Biochemist: Which surface of this Demequina DUF952 domain-containing protein does our antibody Fv cover?
The target: MTILHVTRRTDWEAGRDAGSYELSGRDLTLADEGFIHFSYPHQCAATAARIWPDQPADLVVLVVDEEKARGAGVEVVDEGSTELFPHLYGALLPAWVDDVLPATWVEGAFTW
The starting design: VH: QVQLVQSGGGVVQPGRSLKLSCLASGYKSKSYDMNWVKQRPGRGLEWIGRIDMFDGAKHYNQDFKDRFTISRDKSKNTLYLQMNSLRPEDTAVYYCAREQGYRKTDWGQGTLVTVSS VL: DIQMTQSPSTLSASVGDRVTITCKASENIGTKLSWYQQKPGKAPKLLIYGASNLQTGVPSRFSGSGSGTDFTLTISSLQPDDFATYYCGQRYSFTHTFGQGTKVEVK

The predicted pose of the binder on its target:
């Protein structure tokens, strides 16, 4: 299943260059949260709007095949309050990222 | 070092109201659930409901929904349980519990509420 | 709501015994099942998450197994510190539920 993570381009580049992406969400580390927040494709736009209401221009979408993480022994668990979202219980390795898509805001809608 | 410090309990007459508080600290997570759990003397745990501390979404055990309201003050990092029209069977210890994903659950120390004439 | 049924309600045991507690869900909950330990006058404590994973600091004599509807908590060799009440709790649905509890007491 494809899962998506929205982050700042520079944060992704730092994680890629370090060989390990360890942020969970906007201004939130994996260590602090305990997992990395992901979304399924149908959840991504609403989630981005909620987390990034100031609509910054420098966001990217990390496209991940959750089976690559699971194959390395890292859990992906569906959790949530009103809707279930995929949570990655470990660092995201660059090798698991199939694509890095630039994102834009079109009339307030998050587009990637 | 997550800490959940509870307050607001006590002895109250039937028909009255109480508001319990749970002050949370010692973490930087912004996306977690807070729960209220009831335990009558000598009885098991009974889930009352929960609130997502980020967006305020709530879920209740239907047995409590008509008299109990869960709320939060995001700026004070505080969870509340408003209990109305209290009955003797509401006499219990009430716990708040914090859930951060499926791997972390922290509990407050519990607050005794006694409903007695 | 998903109902959780524990067996037995009370269990008398001696130090060194192997203790088995079961929890049955009224519908398939995958592995979204937690086990809690509670001692008199204390808050519950998470022992096992995701049906089989030990929480940090929990002794290895505790183990959990199962998926779907049938779950087991096992204490391989009961110690004095293990006399307590144990609860299962499901987190599969948005409305959480607990089993009624199993009291493990001195024989």
């Amino acid at each position: 299943m494809t899962i998506l993570h929205v982050t700042r381009r520079t944060d992704w580049e730092a994680g890629r260059d370090a060989g390990s992406y360890e942020l969970s969400g906007r201004d939130l580390t994996l260590a602090d949260e305990g997992f990395i927040h992901f979304s399924y494709p149908h959840q991504c736009a609403a989630t981005a709007a909620r987390i990034w209401p100031d609509q910054p221009a420098d966001l990217v979408v990390l496209v991940v095949d959750e089976e690559k993480a699971r194959g390395a022994g890292v859990e992906v668990v569906d959790e949530g309050s009103t809707e279930l979202f995929p949570h990655l219980y470990g660092a995201l390795l660059p090798a698991w990222v199939d694509d890095v898509l630039p994102a834009t805001w079109v009339e307030g809608a998050f587009t990637w | 070092q997550v800490q959940l410090v509870q307050s607001g309990g006590g002895v109250v007459q039937p028909g009255r109201s109480l508001k319990l508080s749970c002050l949370a600290s010692g973490y930087k997570s912004k996306s977690y659930d807070m729960n209220w759990v009831k335990q009558r003397p000598g009885r098991g745990l009974e889930w009352i409901g929960r609130i997502d501390m980020f967006d305020g979404a709530k879920h209740y055990n239907q047995d409590f929904k008509d008299r109990f309201t869960i709320s939060r003050d995001k700026s004070k990092n505080t969870l509340y349980l408003q209990m109305n029209s209290l009955r003797p069977e509401d006499t219990a210890v009430y716990y708040c519990a914090r859930e951060q994903g499926y791997r972390k659950t922290d509990w407050g120390q519990g607050t005794l509420v006694t409903v007695s004439s | 709501d998903i109902q959780m049924t524990q067996s037995p309600s009370t269990l008398s045991a001696s130090v060194g015994d192997r203790v088995t507690i079961t929890c049955k869900a009224s519908e398939n909950i995958g592995t979204k099942l937690s086990w809690y330990q509670q001692k008199p006058g204390k808050a519950p404590k998470l022992l096992i998450y995701g049906a089989s994973n030990l929480q940090t600091g929990v002794p290895s004599r505790f183990s959990g197994s199962g998926s779907g509807t049938d779950f087991t908590l096992t204490i391989s060799s009961l110690q004095p510190d293990d006399f307590a009440t144990y609860y299962c709790g499901q987190r599969y649905s948005f409305t959480h539920t607990f089993g009624q509890g199993t009291k493990v007491e001195v024989k």

Structural biologist: An acidic patch around D32 and E33, the neighbouring R50, and the stretch from E75 to Y89. H: and L: mark the antibody's heavy and light chains, numbered sequentially; unprefixed residues are the target's. Nothing here has been made or tested: structures and binding effects alike are computed.

Biochemist: Each variant builds on the best design so far. L:F94, in CDR-L3, rests against S81 through L84. Any benefit from L:F94->S?

Structural biologist: None; it's a large predicted liability. No reliable pose emerges, perhaps because serine is too small to cover that loop.

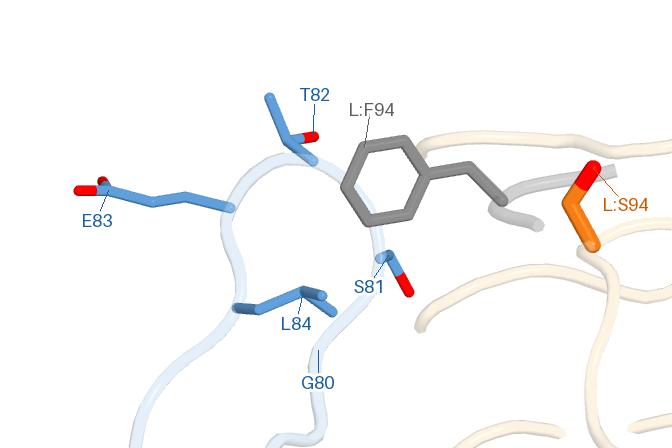
L:F94->S beside G80 through L84, with old side chains gray, new ones orange and target residues blue. Each close-up shows one of several predicted models, with close polar atoms joined by dashes; the description keeps to bonds found in a majority of the models.

Biochemist: Do H:G101->K, L:R91->K and L:F94->I improve affinity? The glycine grazes F35, E79 and Y89, the arginine lacks steady contacts, and the phenylalanine covers the S81 loop.

Structural biologist: No, predicted affinity drops sharply. The pose is uncertain, and no single substitution can be blamed.

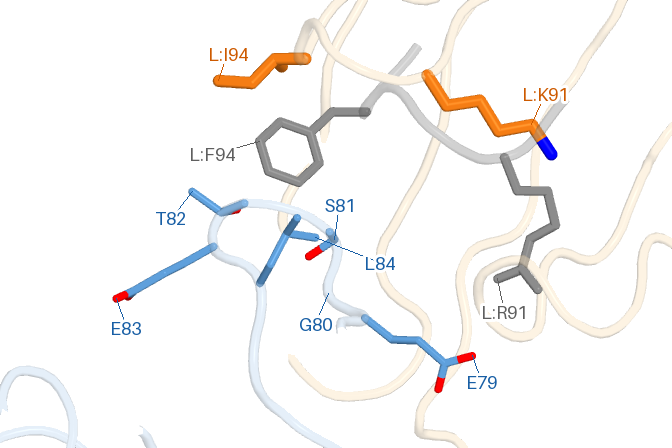
L:F94->I and L:R91->K near E79 through L84.

Biochemist: At that same loop, does L:F94->L improve or worsen binding?

Structural biologist: Neither; it looks neutral in the model. Leucine still meets T82 and L84, suggesting that nonpolar bulk can substitute for the ring. Phenylalanine stays.

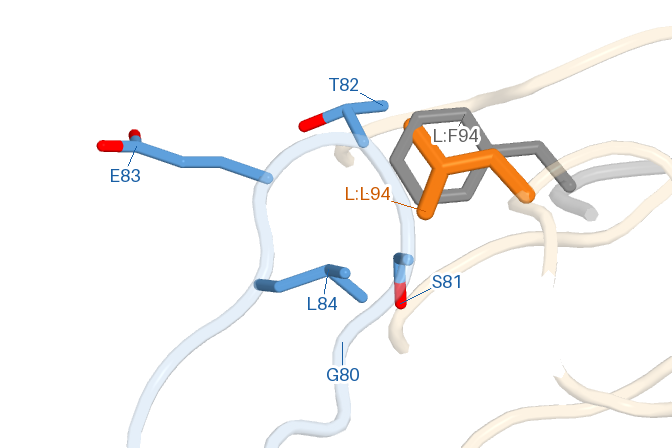
L:F94->L beside G80 through L84.

Biochemist: What should we expect from H:S31->F, L:K32->R and L:T95->D? The serine skims E33 and H37, the lysine hydrogen-bonds to D78's backbone, and the threonine makes no lasting contact.

Structural biologist: Probably improved binding, so all three carry forward. H:F31 packs against L28, H37 and I51, L:R32 keeps the backbone bond, and L:D95 has no steady partner. H:K28 also gains a salt bridge to D32. Covering that largely hydrophobic patch plausibly helps, but the substitutions aren't separated.

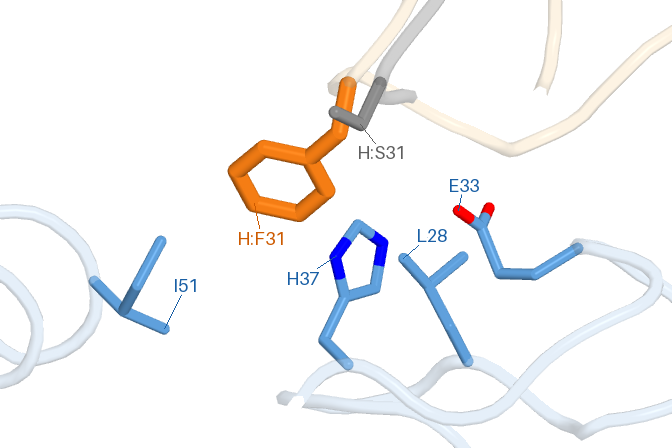
H:S31->F among L28, E33, H37 and I51.

Biochemist: Any benefit from H:F31->Y with H:Y102->R? The first covers that patch; the second, in CDR-H3, hydrogen-bonds to E75 and lies against E75, V77, E79 and Y89.

Structural biologist: None; the pair is a predicted liability. H:Y31 loses H37, while H:R102 forms a salt bridge to E75 and retains most contacts. Pairing charges may not repay the loss of a ring, though either substitution could be responsible.

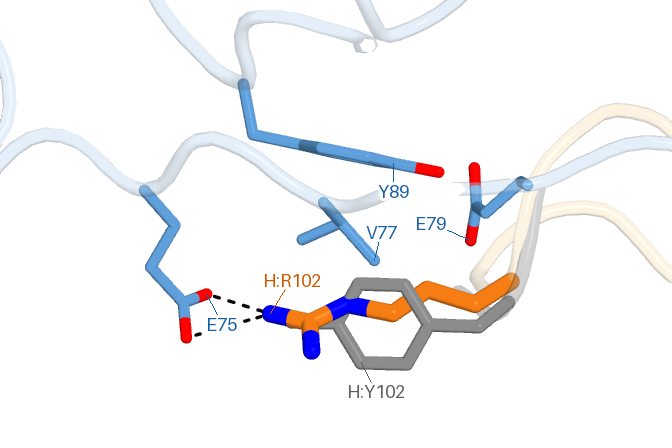
H:Y102->R with E75, V77, E79 and Y89.

Biochemist: H:R103 makes a salt bridge to E75 and leans on Y89. Does H:R103->G improve affinity?

Structural biologist: No, computed affinity falls steeply, with no dependable pose. Glycine can supply neither charge nor side-chain packing, and may loosen CDR-H3.

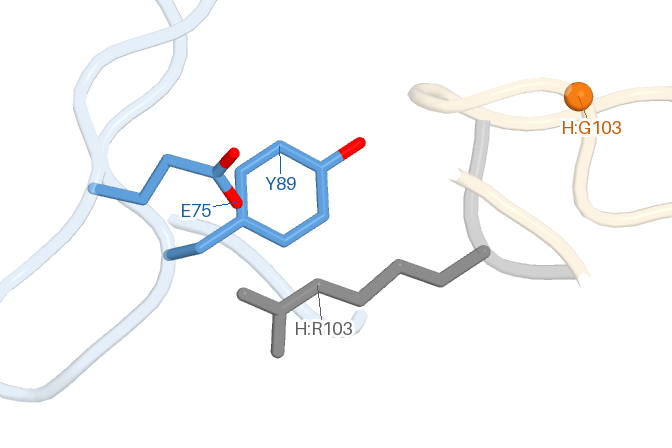
H:R103->G near E75 and Y89, with the variant laid onto the earlier pose.

Biochemist: Do H:K28->R, H:S29->H and H:Y102->R improve or worsen binding? The original residues bond to D32, E33 and E75, respectively.

Structural biologist: They worsen it greatly in the prediction. The pose is unreliable, so contacts can't explain why.

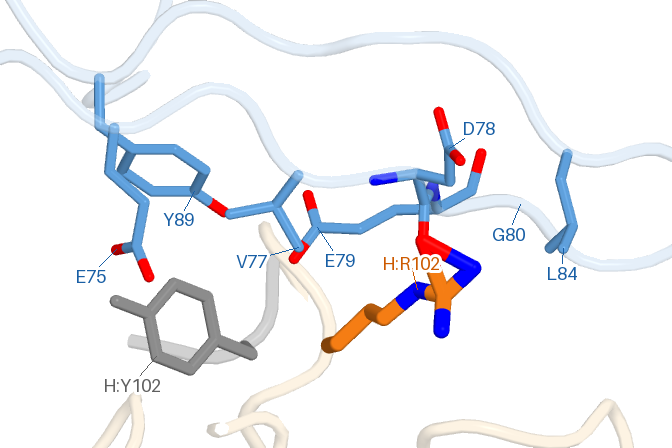
H:Y102->R near E75, V77 through G80, L84 and Y89.

Biochemist: H:D33, in CDR-H1, hydrogen-bonds to S81. What's the expected outcome of H:D33->L?

Structural biologist: Probably stronger binding, and we keep it. Leucine packs against G80 and S81, and H:A57's backbone gains a bond to S81. Removing a negative charge near this acidic surface may outweigh the lost hydrogen bond.

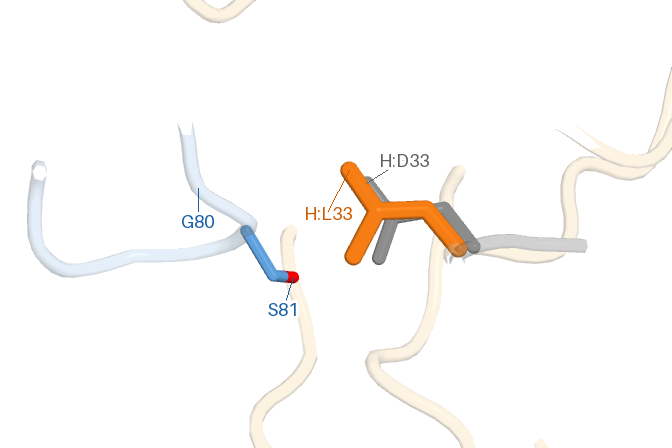
H:D33->L beside G80 and S81.

Biochemist: H:S29 hydrogen-bonds to E33. Any benefit from H:S29->Q?

Structural biologist: None; it's predicted to hurt. Glutamine bonds to D32's backbone instead, and H:K28 loses its salt bridge there. The longer side chain may crowd its neighbour out.

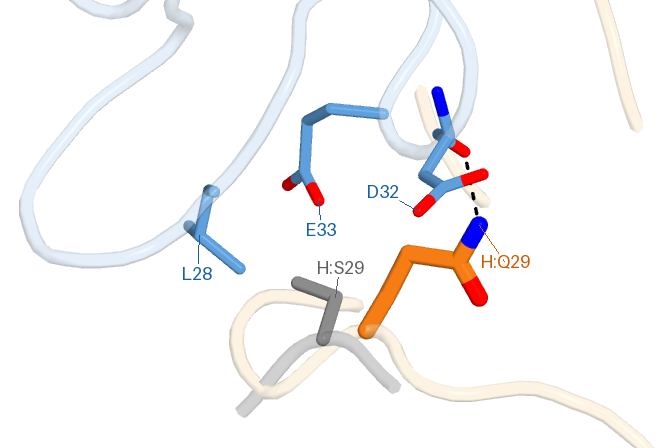
H:S29->Q near L28, D32 and E33.

Biochemist: Does H:Y102->F, removing the hydroxyl that bonds to E75, improve affinity?

Structural biologist: No, modelled affinity drops. Backbone bonds to E79 and Y89 survive, but the E75 contacts and Y89 packing disappear. The hydroxyl probably helps seat the ring.

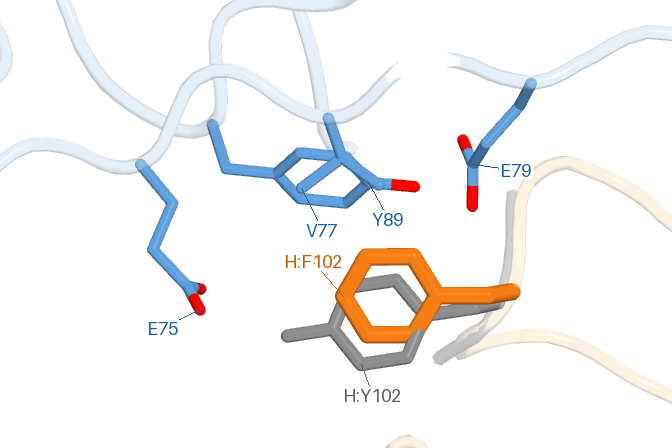
H:Y102->F with E75, V77, E79 and Y89.

Biochemist: H:F31 covers L28, H37 and I51, while H:F54 contacts R50 and I51. Do H:F31->S and H:F54->L improve or worsen binding?

Structural biologist: Together they worsen predicted binding. Serine only brushes E33 and H37, and leucine scarcely reaches I51. Uncovering that hydrophobic patch is the likely cost.

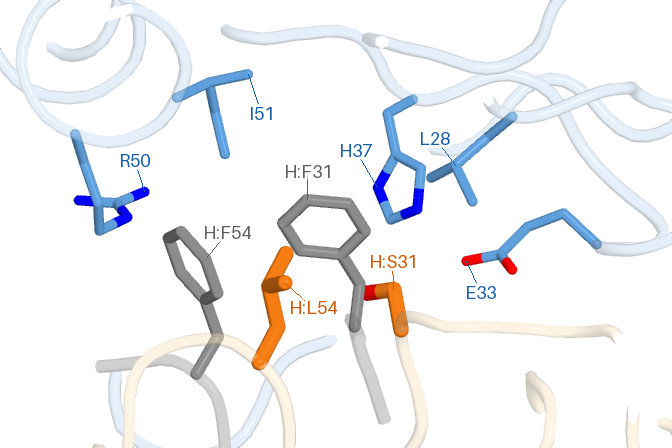
H:F31->S and H:F54->L around L28, E33, H37, R50 and I51.

Biochemist: What about H:K28->R with L:F94->Y? The lysine pairs with D32; the phenylalanine touches S81, T82 and L84.

Structural biologist: Binding is expected to weaken. Both keep those contacts and add hydrogen bonds, to the backbones of D27 and T82 respectively, so the contacts don't explain the loss.

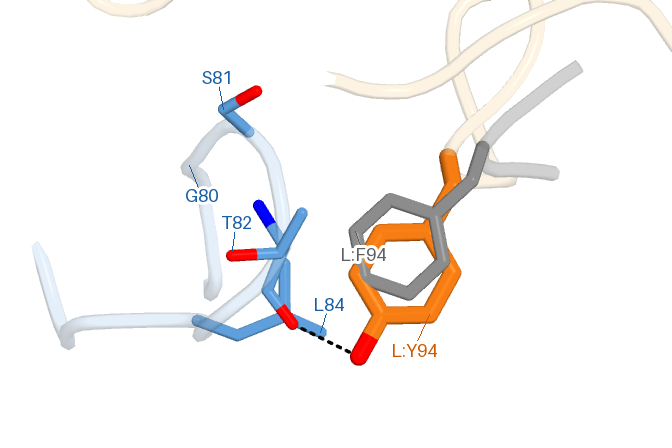
L:F94->Y beside G80, S81, T82 and L84.

Biochemist: Any benefit from H:Y102->I, replacing the ring that spans E75, V77, E79 and Y89?

Structural biologist: None; the predicted penalty is large. Isoleucine keeps the backbone bonds but packs only against E79. A short, branched side chain apparently can't span this surface.

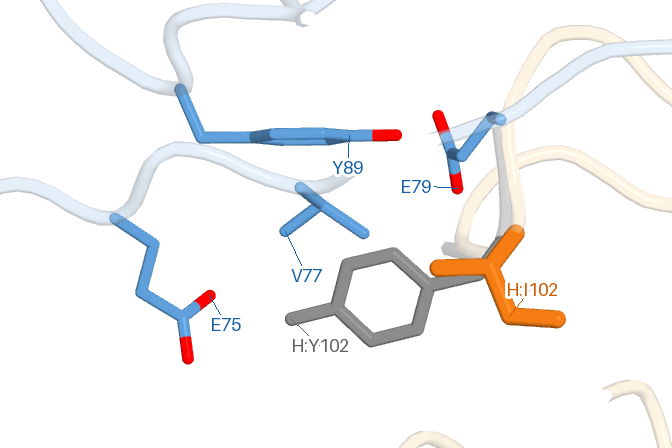
H:Y102->I with E75, V77, E79 and Y89.

Biochemist: H:L33, H:R50 and L:F94 all press on S81, and the arginine bonds to its backbone. Do H:L33->S, H:R50->L and L:F94->G improve affinity?

Structural biologist: No, predicted affinity plunges. All three replacements hardly reach S81, probably leaving its loop unsupported, although their shares are unknown.

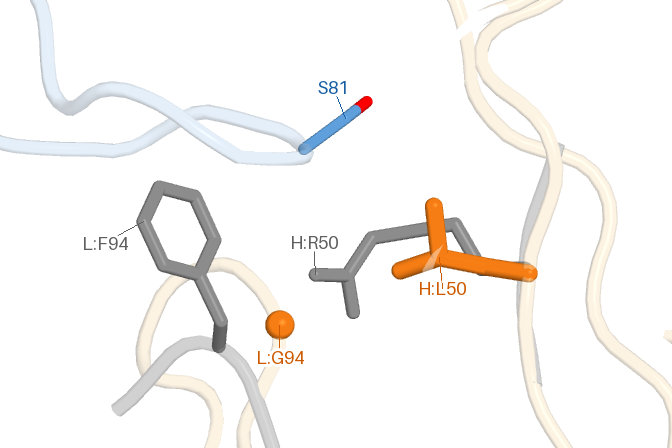
L:F94->G and H:R50->L near S81, with the earlier binder laid onto the variant's pose.

Biochemist: Neither L:G30 nor L:H96 contacts the target steadily. Do L:G30->K and L:H96->S improve or worsen binding?

Structural biologist: They improve it in the model, and both stay. Neither new residue makes steady contact, but L:R91 now bonds to G80's backbone and L:F94 adds G80 and E83, while H:F31 loses H37. The effect may be indirect, through loop positioning or added positive charge.

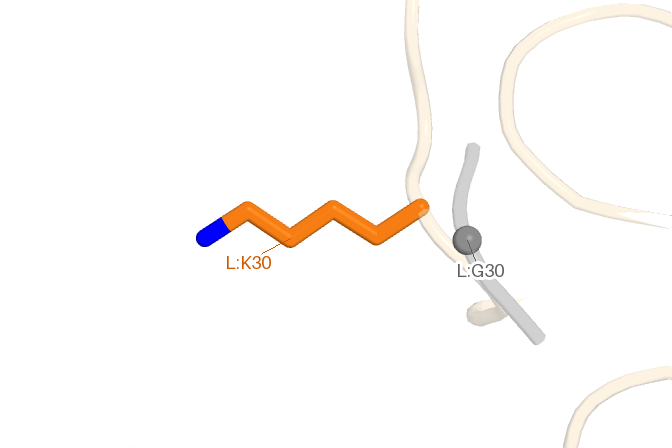
L:G30->K, with no target residue near enough to draw.

Biochemist: H:K58, in CDR-H2, just grazes T82. What do you expect from H:K58->T?

Structural biologist: Probably improved binding, making this the best design so far. Threonine also only grazes T82, but neighbouring H:H59 now packs against it, perhaps through a local backbone adjustment.

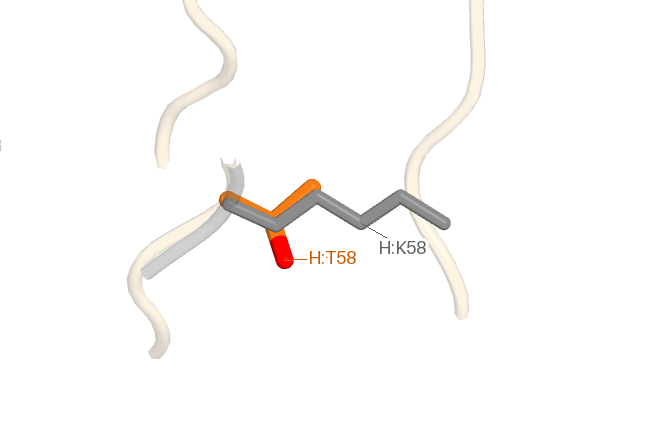
H:K58->T, with no target residue within drawing range.

Biochemist: Any benefit from H:Q100->R with H:K104->H? The glutamine bonds to the backbones of D32 and E33; the lysine brushes A31 through G34.

Structural biologist: None; they're a severe predicted liability. The pose shifts, arginine loses those bonds, and histidine has no steady contact. Arginine may be too long here despite its suitable charge, but it isn't changed alone.

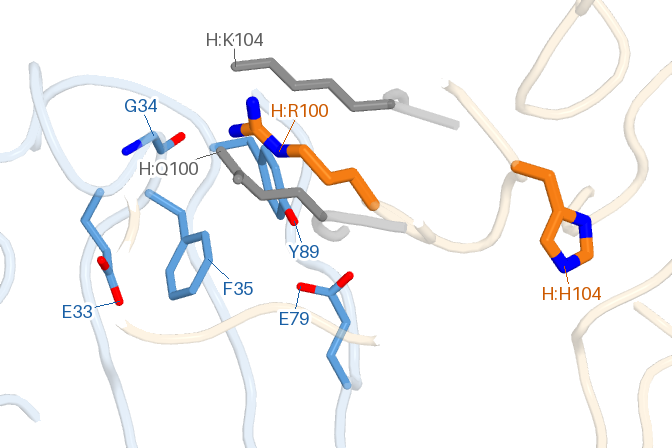
H:Q100->R and H:K104->H near E33, G34, F35, E79 and Y89, with the earlier binder laid onto the variant's pose.

Biochemist: Do H:S29->E, H:F31->M and H:R50->K improve affinity? The serine bonds to E33, the phenylalanine covers L28 and I51, and the arginine bonds to S81's side chain and backbone.

Structural biologist: No, computed affinity drops heavily. The hydrogen bonds from those positions vanish, methionine trades I51 for H37, and glutamate sits against acidic D32 and E33. Repulsion and lost contacts could both contribute.

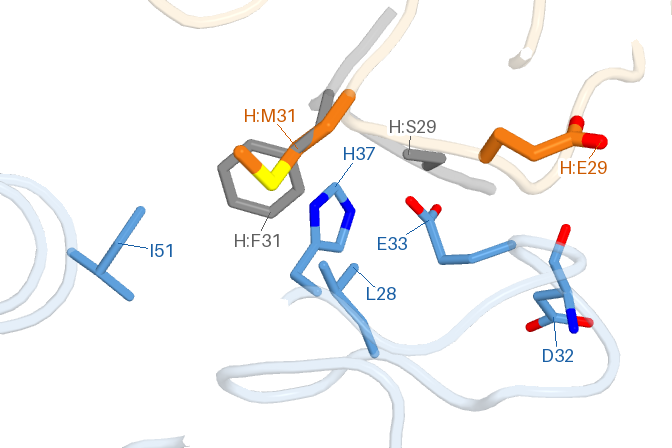
H:F31->M and H:S29->E near L28, D32, E33, H37 and I51.

Biochemist: Which design comes out best overall?

Structural biologist: The one combining H:S31->F, H:D33->L, H:K58->T, L:G30->K, L:K32->R, L:T95->D and L:H96->S. It's predicted to bind far better than the start, with a confidently modelled interface.
Its sequence: VH: QVQLVQSGGGVVQPGRSLKLSCLASGYKSKFYLMNWVKQRPGRGLEWIGRIDMFDGATHYNQDFKDRFTISRDKSKNTLYLQMNSLRPEDTAVYYCAREQGYRKTDWGQGTLVTVSS VL: DIQMTQSPSTLSASVGDRVTITCKASENIKTRLSWYQQKPGKAPKLLIYGASNLQTGVPSRFSGSGSGTDFTLTISSLQPDDFATYYCGQRYSFDSTFGQGTKVEVK

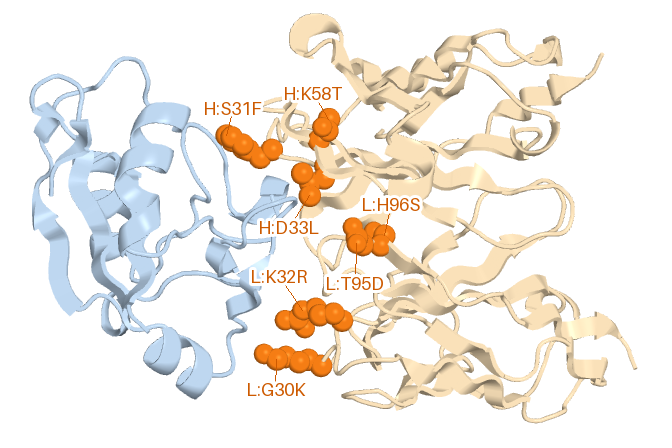
The final complex, with the target pale blue, the binder pale orange and side chains differing from the start as orange spheres.

Biochemist: So what does this target want from a binder?

Structural biologist: The predictions favor H:Y102, with both ring and hydroxyl, and positively charged H:R103 against E75 and Y89. Around the S81 loop they favor nonpolar bulk, leucine at H:33 and phenylalanine or leucine at L:94, with H:R50 and L:R91 supplying hydrogen bonds. Phenylalanines at H:31 and H:54 cover the patch around I51, while H:K28, small H:S29 and H:Q100 provide polar partners for D32 and E33, though much of that evidence comes from combined substitutions. Threonine at H:58 appears to help indirectly.

They argue against tiny residues at L:94 or H:103, replacing H:Y102, lengthening H:S29, and assuming that extra hydrogen bonds or positive charge must help.